The target was a glycoside hydrolase family 16 protein from Phanerochaete carnosa, possibly just one domain of it.

Target sequence: MSKSQEASGTVDTHETGNSWKGTFTVDDVEYLFSATMNPNVSAFTISDAKLHYNDTEDLTGSSVDYYGTVGKELNVTLENGVTITGSLEVGTAVYPETNIVGSGTWNARPAIVSLR

Starting minibinder, 85 residues: DEYLPDENLTEDDLKEVIRKVFGLSEDEDLEFTGSENSLEGSRITSDKVDVKLVGMEPYEDYIELDIYSFKKDLTYSPEVKFEDN

This is the structural model for those sequences.
């Protein structure tokens, strides 16, 4: 019964282009995927990235491999089938389109907890 | 002075954070297994959760916890504030 779900977020690389993070809001929880990038590329930002998944339980793991491409668009597929896509900000496109691989870690940032 | 917002996060405080983060009721019976005087490394378990406190970083106005869930294979990083002046 579960169908593909979509969340919106951003992708930012480290200034050296050897790592990146995706930040997505799902049901008021911020999920972060922090990953390496091989080979490194020119730094970029995606302001309107899309996360596609079947269930929020897919947004887990501390050493999740991925593969993909980056050029005018980023297209990443995580080993469990989750995808991250989006268009690079104008002027930051990678040429030629480059095959990328790496691994990353999910983190969840729930709402602030108040005690007492 | 390294724990300005709270020097003494208690076992009961940690359980309450877990209930809030994981949406558990007050009736959920949480079992604590951990170090005597240090919460970092403590494990909290029930039928619904199995988590470990893997990080605790104090800041001026809050404590940032890193709570690893064995059932989810996911680290939750809530910011925890105490209501006082």
């Amino acid at each position: 019964m579960s169908k593909s779900q979509e969340a919106s977020g951003t992708v930012d690389t480290h200034e050296t282009g050897n790592s990146w993070k995706g930040t997505f809001t799902v049901d008021d929880v911020e999920y972060l995927f922090s990953a390496t990038m091989n080979p490194n590329v020119s730094a970029f930002t995606i302001s309107d990235a899309k996360l596609h998944y079947n269930d929020t339980e897919d947004l887990t793991g501390s050493s999740v491999d991925y593969y993909g491409t980056v050029g005018k668009e980023l297209n990443v597929t995580l080993e469990n089938g989750v995808t991250i896509t989006g268009s690079l900000e104008v002027g930051t496109a990678v040429y030629p389109e480059t095959n990328i691989v790496g691994s990353g870690t999910w983190n969840a940032r729930p709402a602030i907890v108040s005690l007492r | 002075d390294e724990y300005l917002p709270d020097e003494n996060l208690t076992e009961d405080d940690l359980k309450e954070v877990i209930r809030k983060v994981f949406g558990l009721s007050e009736d959920e019976d949480l079992e604590f297994t951990g170090s005597e005087n240090s919460l970092e490394g403590s494990r909290i378990t029930s039928d619904k959760v199995d988590v470990k406190l893997v990080g605790m970083e104090p800041y001026e106005d809050y404590i940032e916890l890193d709570i690893y869930s064995f059932k989810k294979d996911l680290t939750y990083s809530p910011e925890v504030k105490f209501e006082d002046n």

The site ran along the target's strands and loops from Trp106 to Arg116, with Thr60 and Gly61 alongside. Binder residues 73 to 83 followed it through backbone hydrogen bonds, while the binder's first helix covered target Pro110, Val113 and Leu115. All structures and binding effects here were computed, and none was measured.

## Variant 1

Y76F, E79S and K81F were together predicted to bind more weakly than the starting design. Binder Phe76 still touched target Ala108, Phe81 still touched target Ile112, and the backbone bonds from positions 79 and 81 survived. The contacts did not explain the loss.

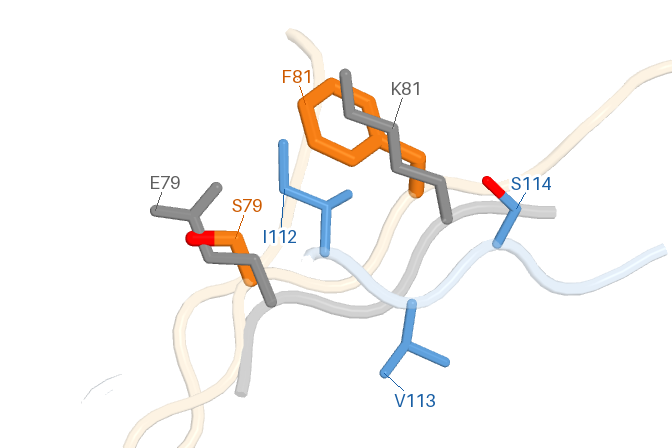
K81F and E79S near target Ile112, Val113 and Ser114, with old side chains gray, new ones orange and target residues blue. These views use one predicted model apiece and draw its polar contacts as dashes; the text counts only contacts that most of the models share.

## Variant 2

Combining L74I, P78Y and K81S was predicted to destabilize the complex greatly. Binder Ile74 traded target Ala108 for Tyr31, and Ser81 lost target Ile112. The bulkier Tyr78 reached target Val113, while the binder's helix lost its packing on Val113 and Pro110. Despite new contacts from binder Tyr76 and Glu79, the tyrosine at 78 may have crowded the helix away.

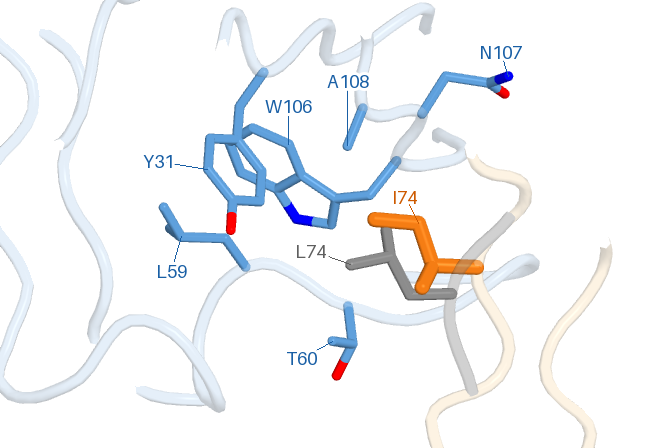
L74I beside target Tyr31, Thr60, Trp106, Asn107 and Ala108.

## Variant 3

With Y76S, S77L, V80A and E83F, the binder was predicted to bind far more weakly than the start, and had no reliable placement. Shrinking binder Tyr76 and Val80 plausibly cost packing on target Ala108 and Leu115, and leucine could not replace the hydrogen bond from binder Ser77 to target Asn107.

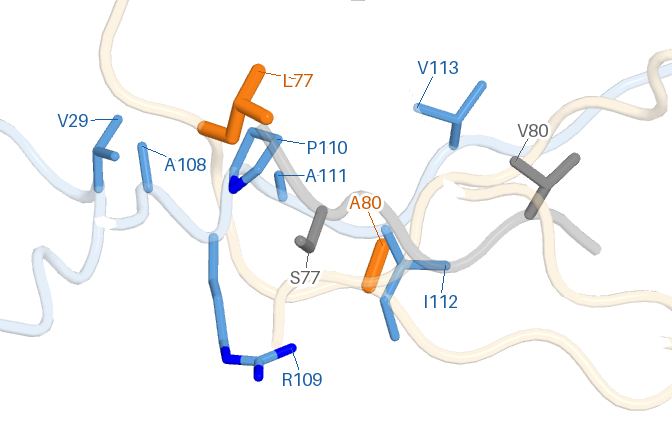
S77L and V80A near target Ala108 to Val113, overlaid on the earlier pose.

## Variant 4

K20E, Y76H, E79H and K81F were predicted to destabilize the complex severely. In the binder's helix, Glu20 still touched target Val113 but lost the hydrogen bond to the Ser114 backbone, which a carboxylate cannot donate. Binder His76 shifted from target Ala108 to Pro110, while positions 79 and 81 kept their contacts.

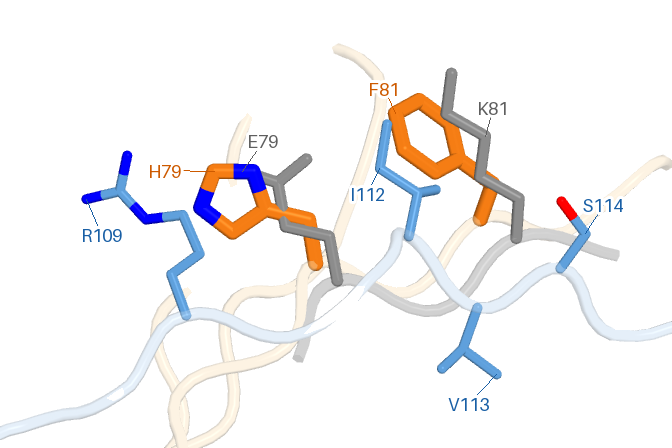
K81F and E79H beside target Arg109, Ile112, Val113 and Ser114.

## Variant 5

The variant carrying E64N, Y76R and K81R was predicted to bind much more weakly, with no dependable docking. Neutral asparagine could not keep the salt bridge from binder Glu64 to target Arg109. The added positive charge may also have suited this arginine-bearing site poorly.

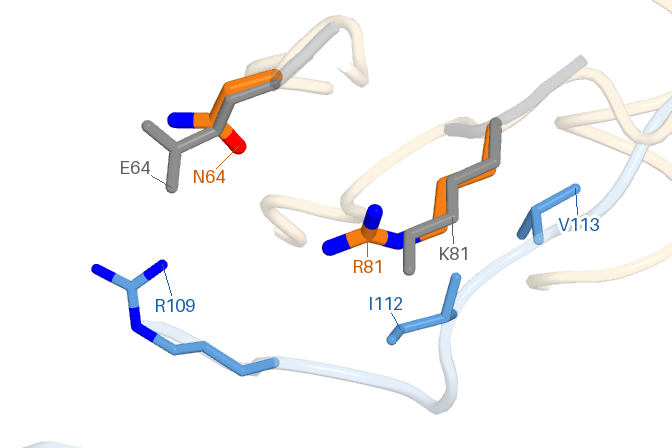
K81R and E64N near target Arg109, Ile112 and Val113, overlaid on the earlier pose.

## Variant 6

E64W, L74W and K81S were also predicted to destabilize the complex greatly, leaving its geometry uncertain. The acid facing target Arg109 was again removed. Binder Leu74 had nestled among target Thr60, Trp106, Asn107 and Ala108, where tryptophan may have been too large.

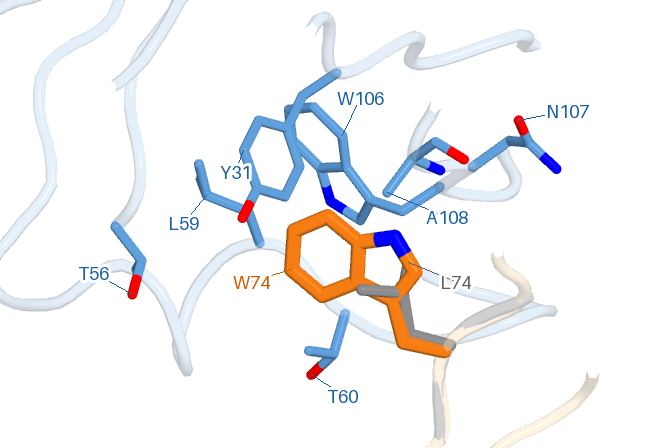
L74W among target Thr60, Trp106, Asn107 and Ala108, overlaid on the earlier pose.

## Variant 7

The pair E16Y and P78W was predicted to bind far more weakly, and no trustworthy arrangement emerged. Binder Glu16 had rested on target Leu115, and Pro78 on target Pro110. As in variant 2, replacing a compact, rigid proline with a large ring may have distorted the binder's loop.

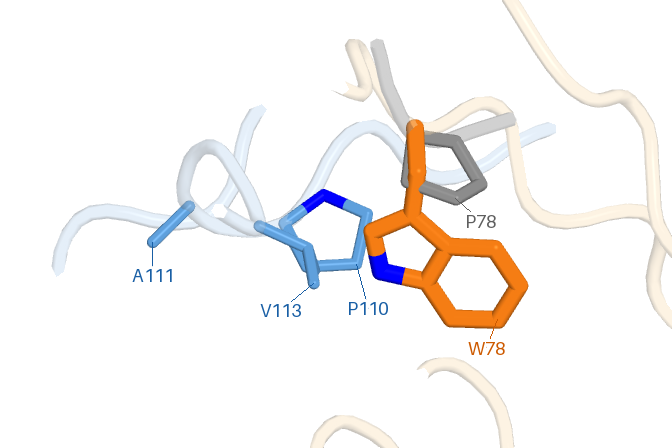
P78W near target Pro110, Ala111 and Val113.

## Variant 8

Together, K20T, Y76F, F82Q and E83D were predicted to destabilize the complex sharply, with no clear binding mode. Threonine was probably too short to reach the target's Ser114 backbone as binder Lys20 had. Glutamine also replaced the ring that binder Phe82 had laid on target Leu115 and Arg116.

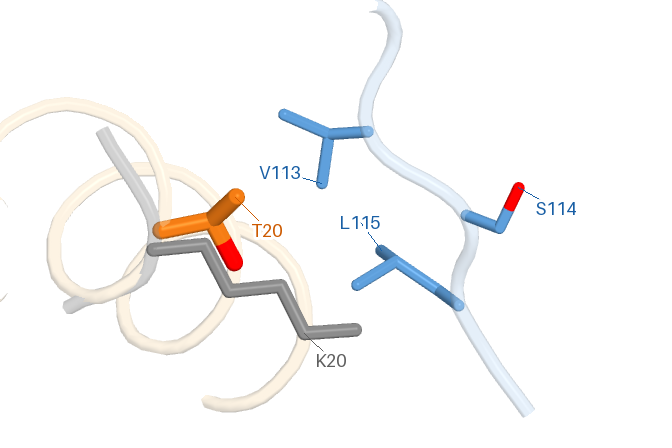
K20T near target Val113, Ser114 and Leu115, overlaid on the earlier pose.

## Variant 9

E16A, K20E, V80A and E83A gave a binder predicted to bind much more weakly, without a settled position. Binder Glu16 and Val80 had both covered target Leu115, so the alanines probably left it more exposed. The lysine donor for target Ser114 was gone too.

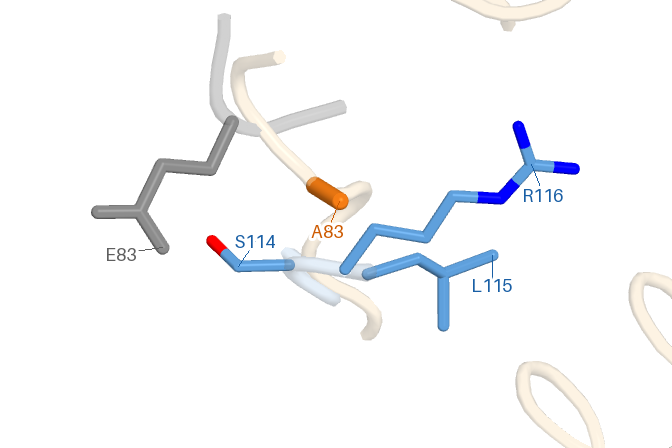
E83A beside target Ser114, Leu115 and Arg116, overlaid on the earlier pose.

## Variant 10

D13A, K20L, T75N and F82D were predicted to destabilize the complex heavily, and the binder could not be placed reliably. The mutations removed binder Asp13's salt bridge to target Arg116, the Lys20 donor and the Phe82 ring. Binder Thr75 had bonded through its backbone, making its role harder to judge.

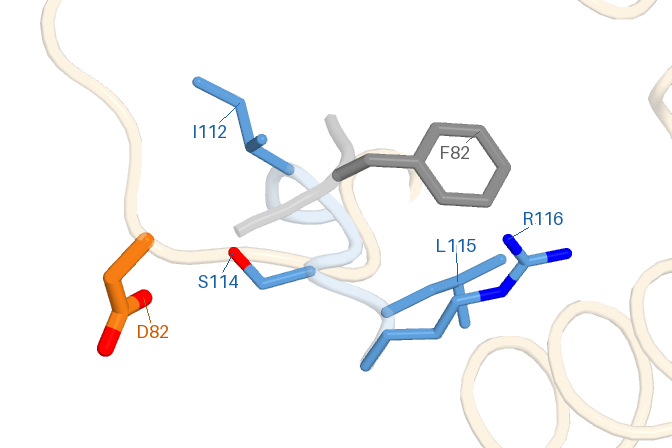
F82D near target Ser114, Leu115 and Arg116, overlaid on the earlier pose.

## Variant 11

With L74I and K81G, the design was predicted to bind more weakly than the start. Binder Ile74 kept leucine's partners and added target Tyr31. Gly81 kept its backbone bonds but lost target Ile112. That lost packing, or glycine's flexibility within a strand, could explain the decline.

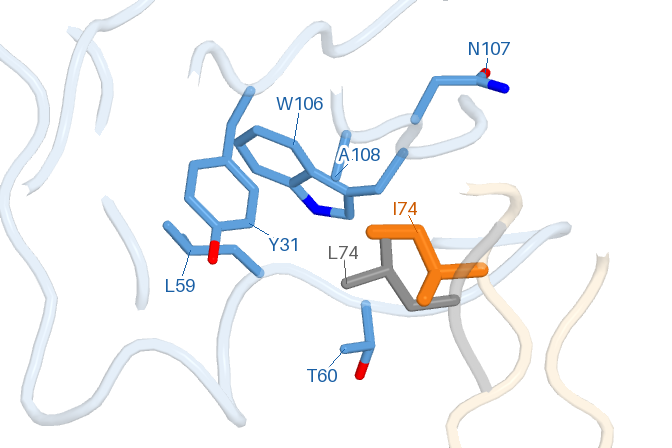
L74I against target Tyr31, Thr60, Trp106, Asn107 and Ala108.

## Variant 12

L74A, T75I and V80I were predicted to destabilize the complex greatly, leaving the docking unresolved. Alanine at binder position 74 offered little packing and no polar group in exchange. The isoleucines added bulk where the binder met target Asn107, Ala108 and Leu115, with unclear effect.

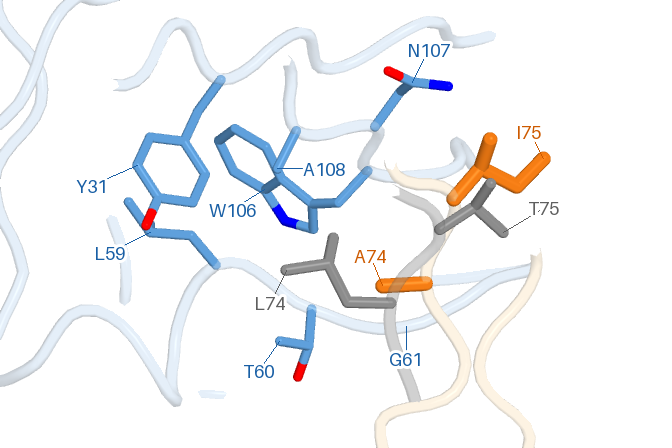
L74A and T75I near target Thr60, Trp106, Asn107 and Ala108.

## Variant 13

The combination of D73G, L74T and V80I was predicted to bind far more weakly, again without a credible placement. Binder Asp73 had bonded backbone to backbone with target Gly61, and glycine may have loosened that segment. V80I, shared with variant 12, was another suspect, though never tested alone.

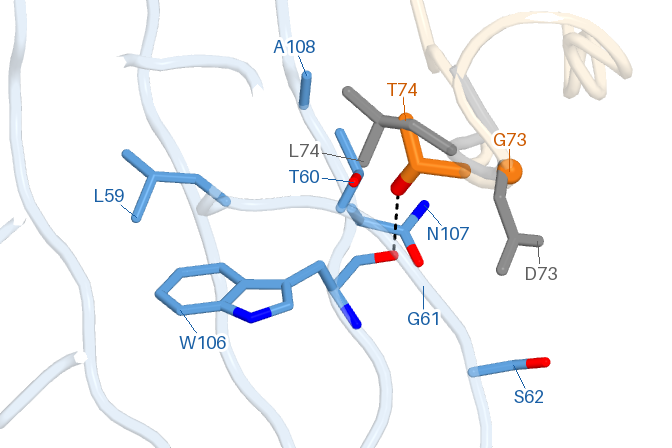
L74T and D73G near target Thr60, Gly61, Ser62 and Trp106.

## Variant 14

Y76N with F82N was predicted to destabilize the complex severely, and no convincing fit was found. The binder's two rings had covered target Ala108, Leu115 and Arg116. Small, polar asparagines were probably poor substitutes on these largely nonpolar surfaces.

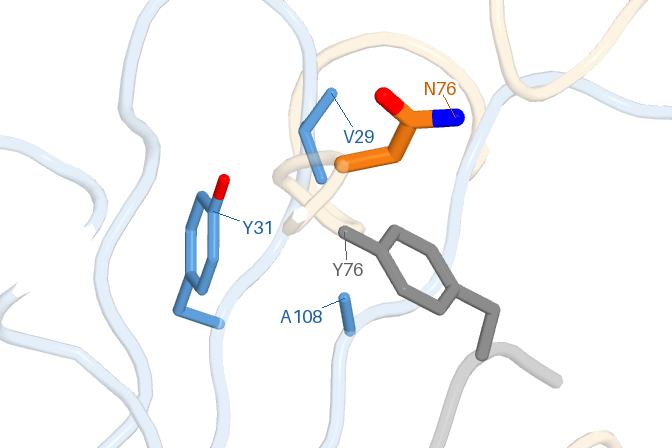
Y76N near target Val29, Tyr31 and Ala108, overlaid on the earlier pose.

## Variant 15

Y62F and E79L were predicted to bind more tightly than the start. Binder Tyr62 had made no persistent contact, whereas Phe62 packed on target Ile112. Leu79 kept the backbone bond to target Val113 and leaned on Arg109, whose long aliphatic stem can suit a leucine. Binder Ser77 also gained a backbone bond to target Arg109, and Glu83 touched target Arg116. Added nonpolar packing probably helped, and both mutations were carried forward in the best design so far.

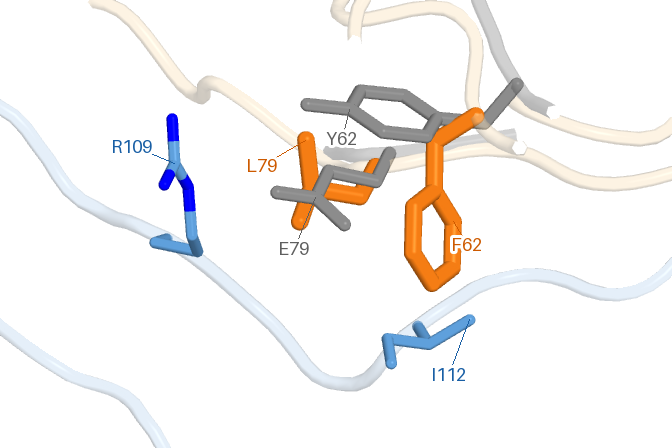
E79L and Y62F beside target Arg109 and Ile112.

## Variant 16

Adding E31T, S35D, K81R and E83D was predicted to stabilize the complex relative to variant 15. Binder positions 31 and 35 made no lasting target contact before or after. Lys81 had by now been touching target Ser114, and Arg81 added a hydrogen bond to it and packing on Ile112. The shorter Asp83 lost its packing on target Ser114 and Arg116 but kept the backbone bond to Leu115.

Arg81 was a plausible contributor, although its presence in variant 5 suggested that context mattered. All four mutations were kept in the best design so far.

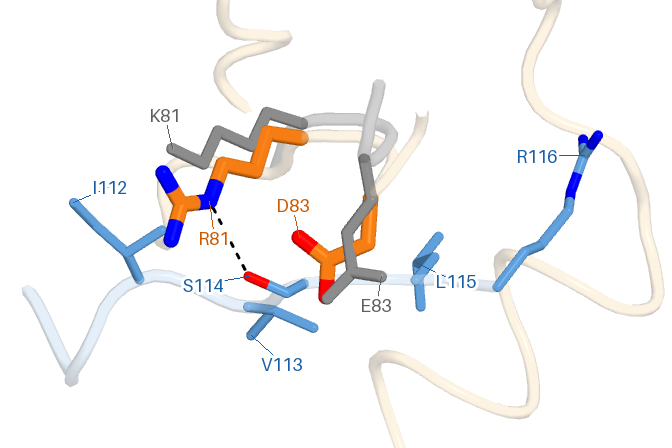
K81R and E83D along target Ile112 to Arg116.

## Variant 17

On that background, K72S, L74T and S77W were predicted to bind more tightly still. Binder position 72 gave up a salt bridge to target Glu57, instead touching Thr60 and pairing with the Gly61 backbone. Binder Asp73 moved its backbone pairing from target Gly61 to Ser62. Thr74 lost leucine's contacts with target Trp106, Asn107 and Ala108, but kept Thr60 and hydrogen bonded to the Gly61 backbone. Binder Trp77 added packing on target Asn107.

L74T had also appeared in variant 13, so any benefit probably depended on its neighbors and the rearranged pairing. All three mutations were retained.

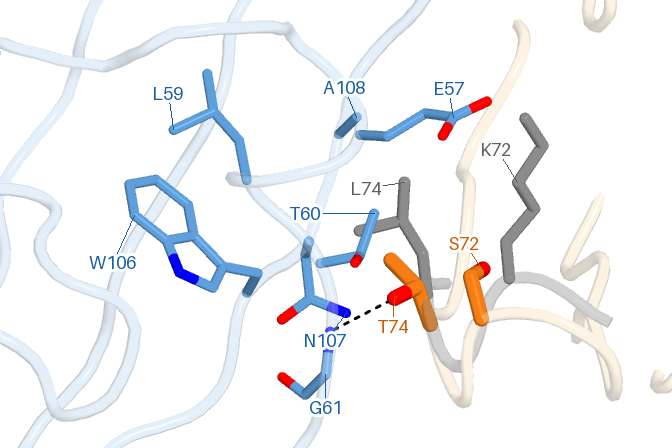
L74T and K72S near target Glu57, Thr60, Gly61 and Trp106.

## What the target wanted

Variant 17 was the best overall, predicted to bind far more tightly than the start through a confidently modelled interface.

Final sequence: DEYLPDENLTEDDLKEVIRKVFGLSEDEDLTFTGDENSLEGSRITSDKVDVKLVGMEPYEDFIELDIYSFKSDTTYWPLVRFDDN

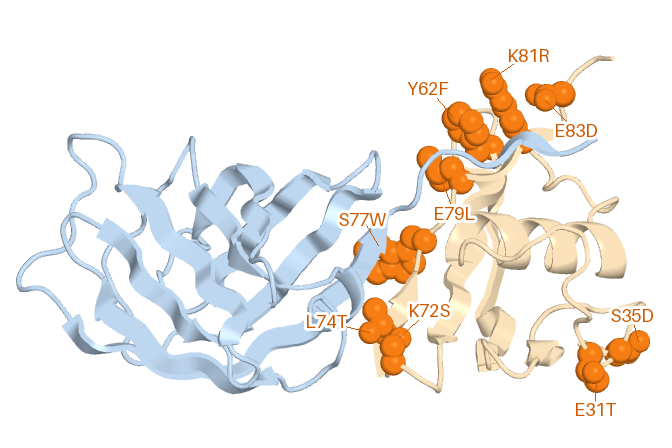
The final complex, with the target pale blue, the binder pale orange and side chains that differ from the start as orange spheres.

No mutation was tested alone, so individual preferences remained inferences. The predictions favored backbone pairing from binder positions 72 to 83, supported by nonpolar packing: Phe62 on target Ile112, Leu79 on Arg109, Tyr76 and Pro78 around Pro110, and Val80, Phe82 and the helix over Leu115. They favored keeping the acids at binder positions 13 and 64 opposite target Arg116 and Arg109, and long donors at 20 and 81 for target Ser114. Small polar residues at binder positions 72 and 74 suited the target's Gly61 loop when combined with Asp73 and Trp77.

The predictions argued against large rings at binder positions 74 and 78, glycine in the pairing strands, replacing Lys20, Glu64 or Val80, and stripping the aromatic rings from positions 76 and 82.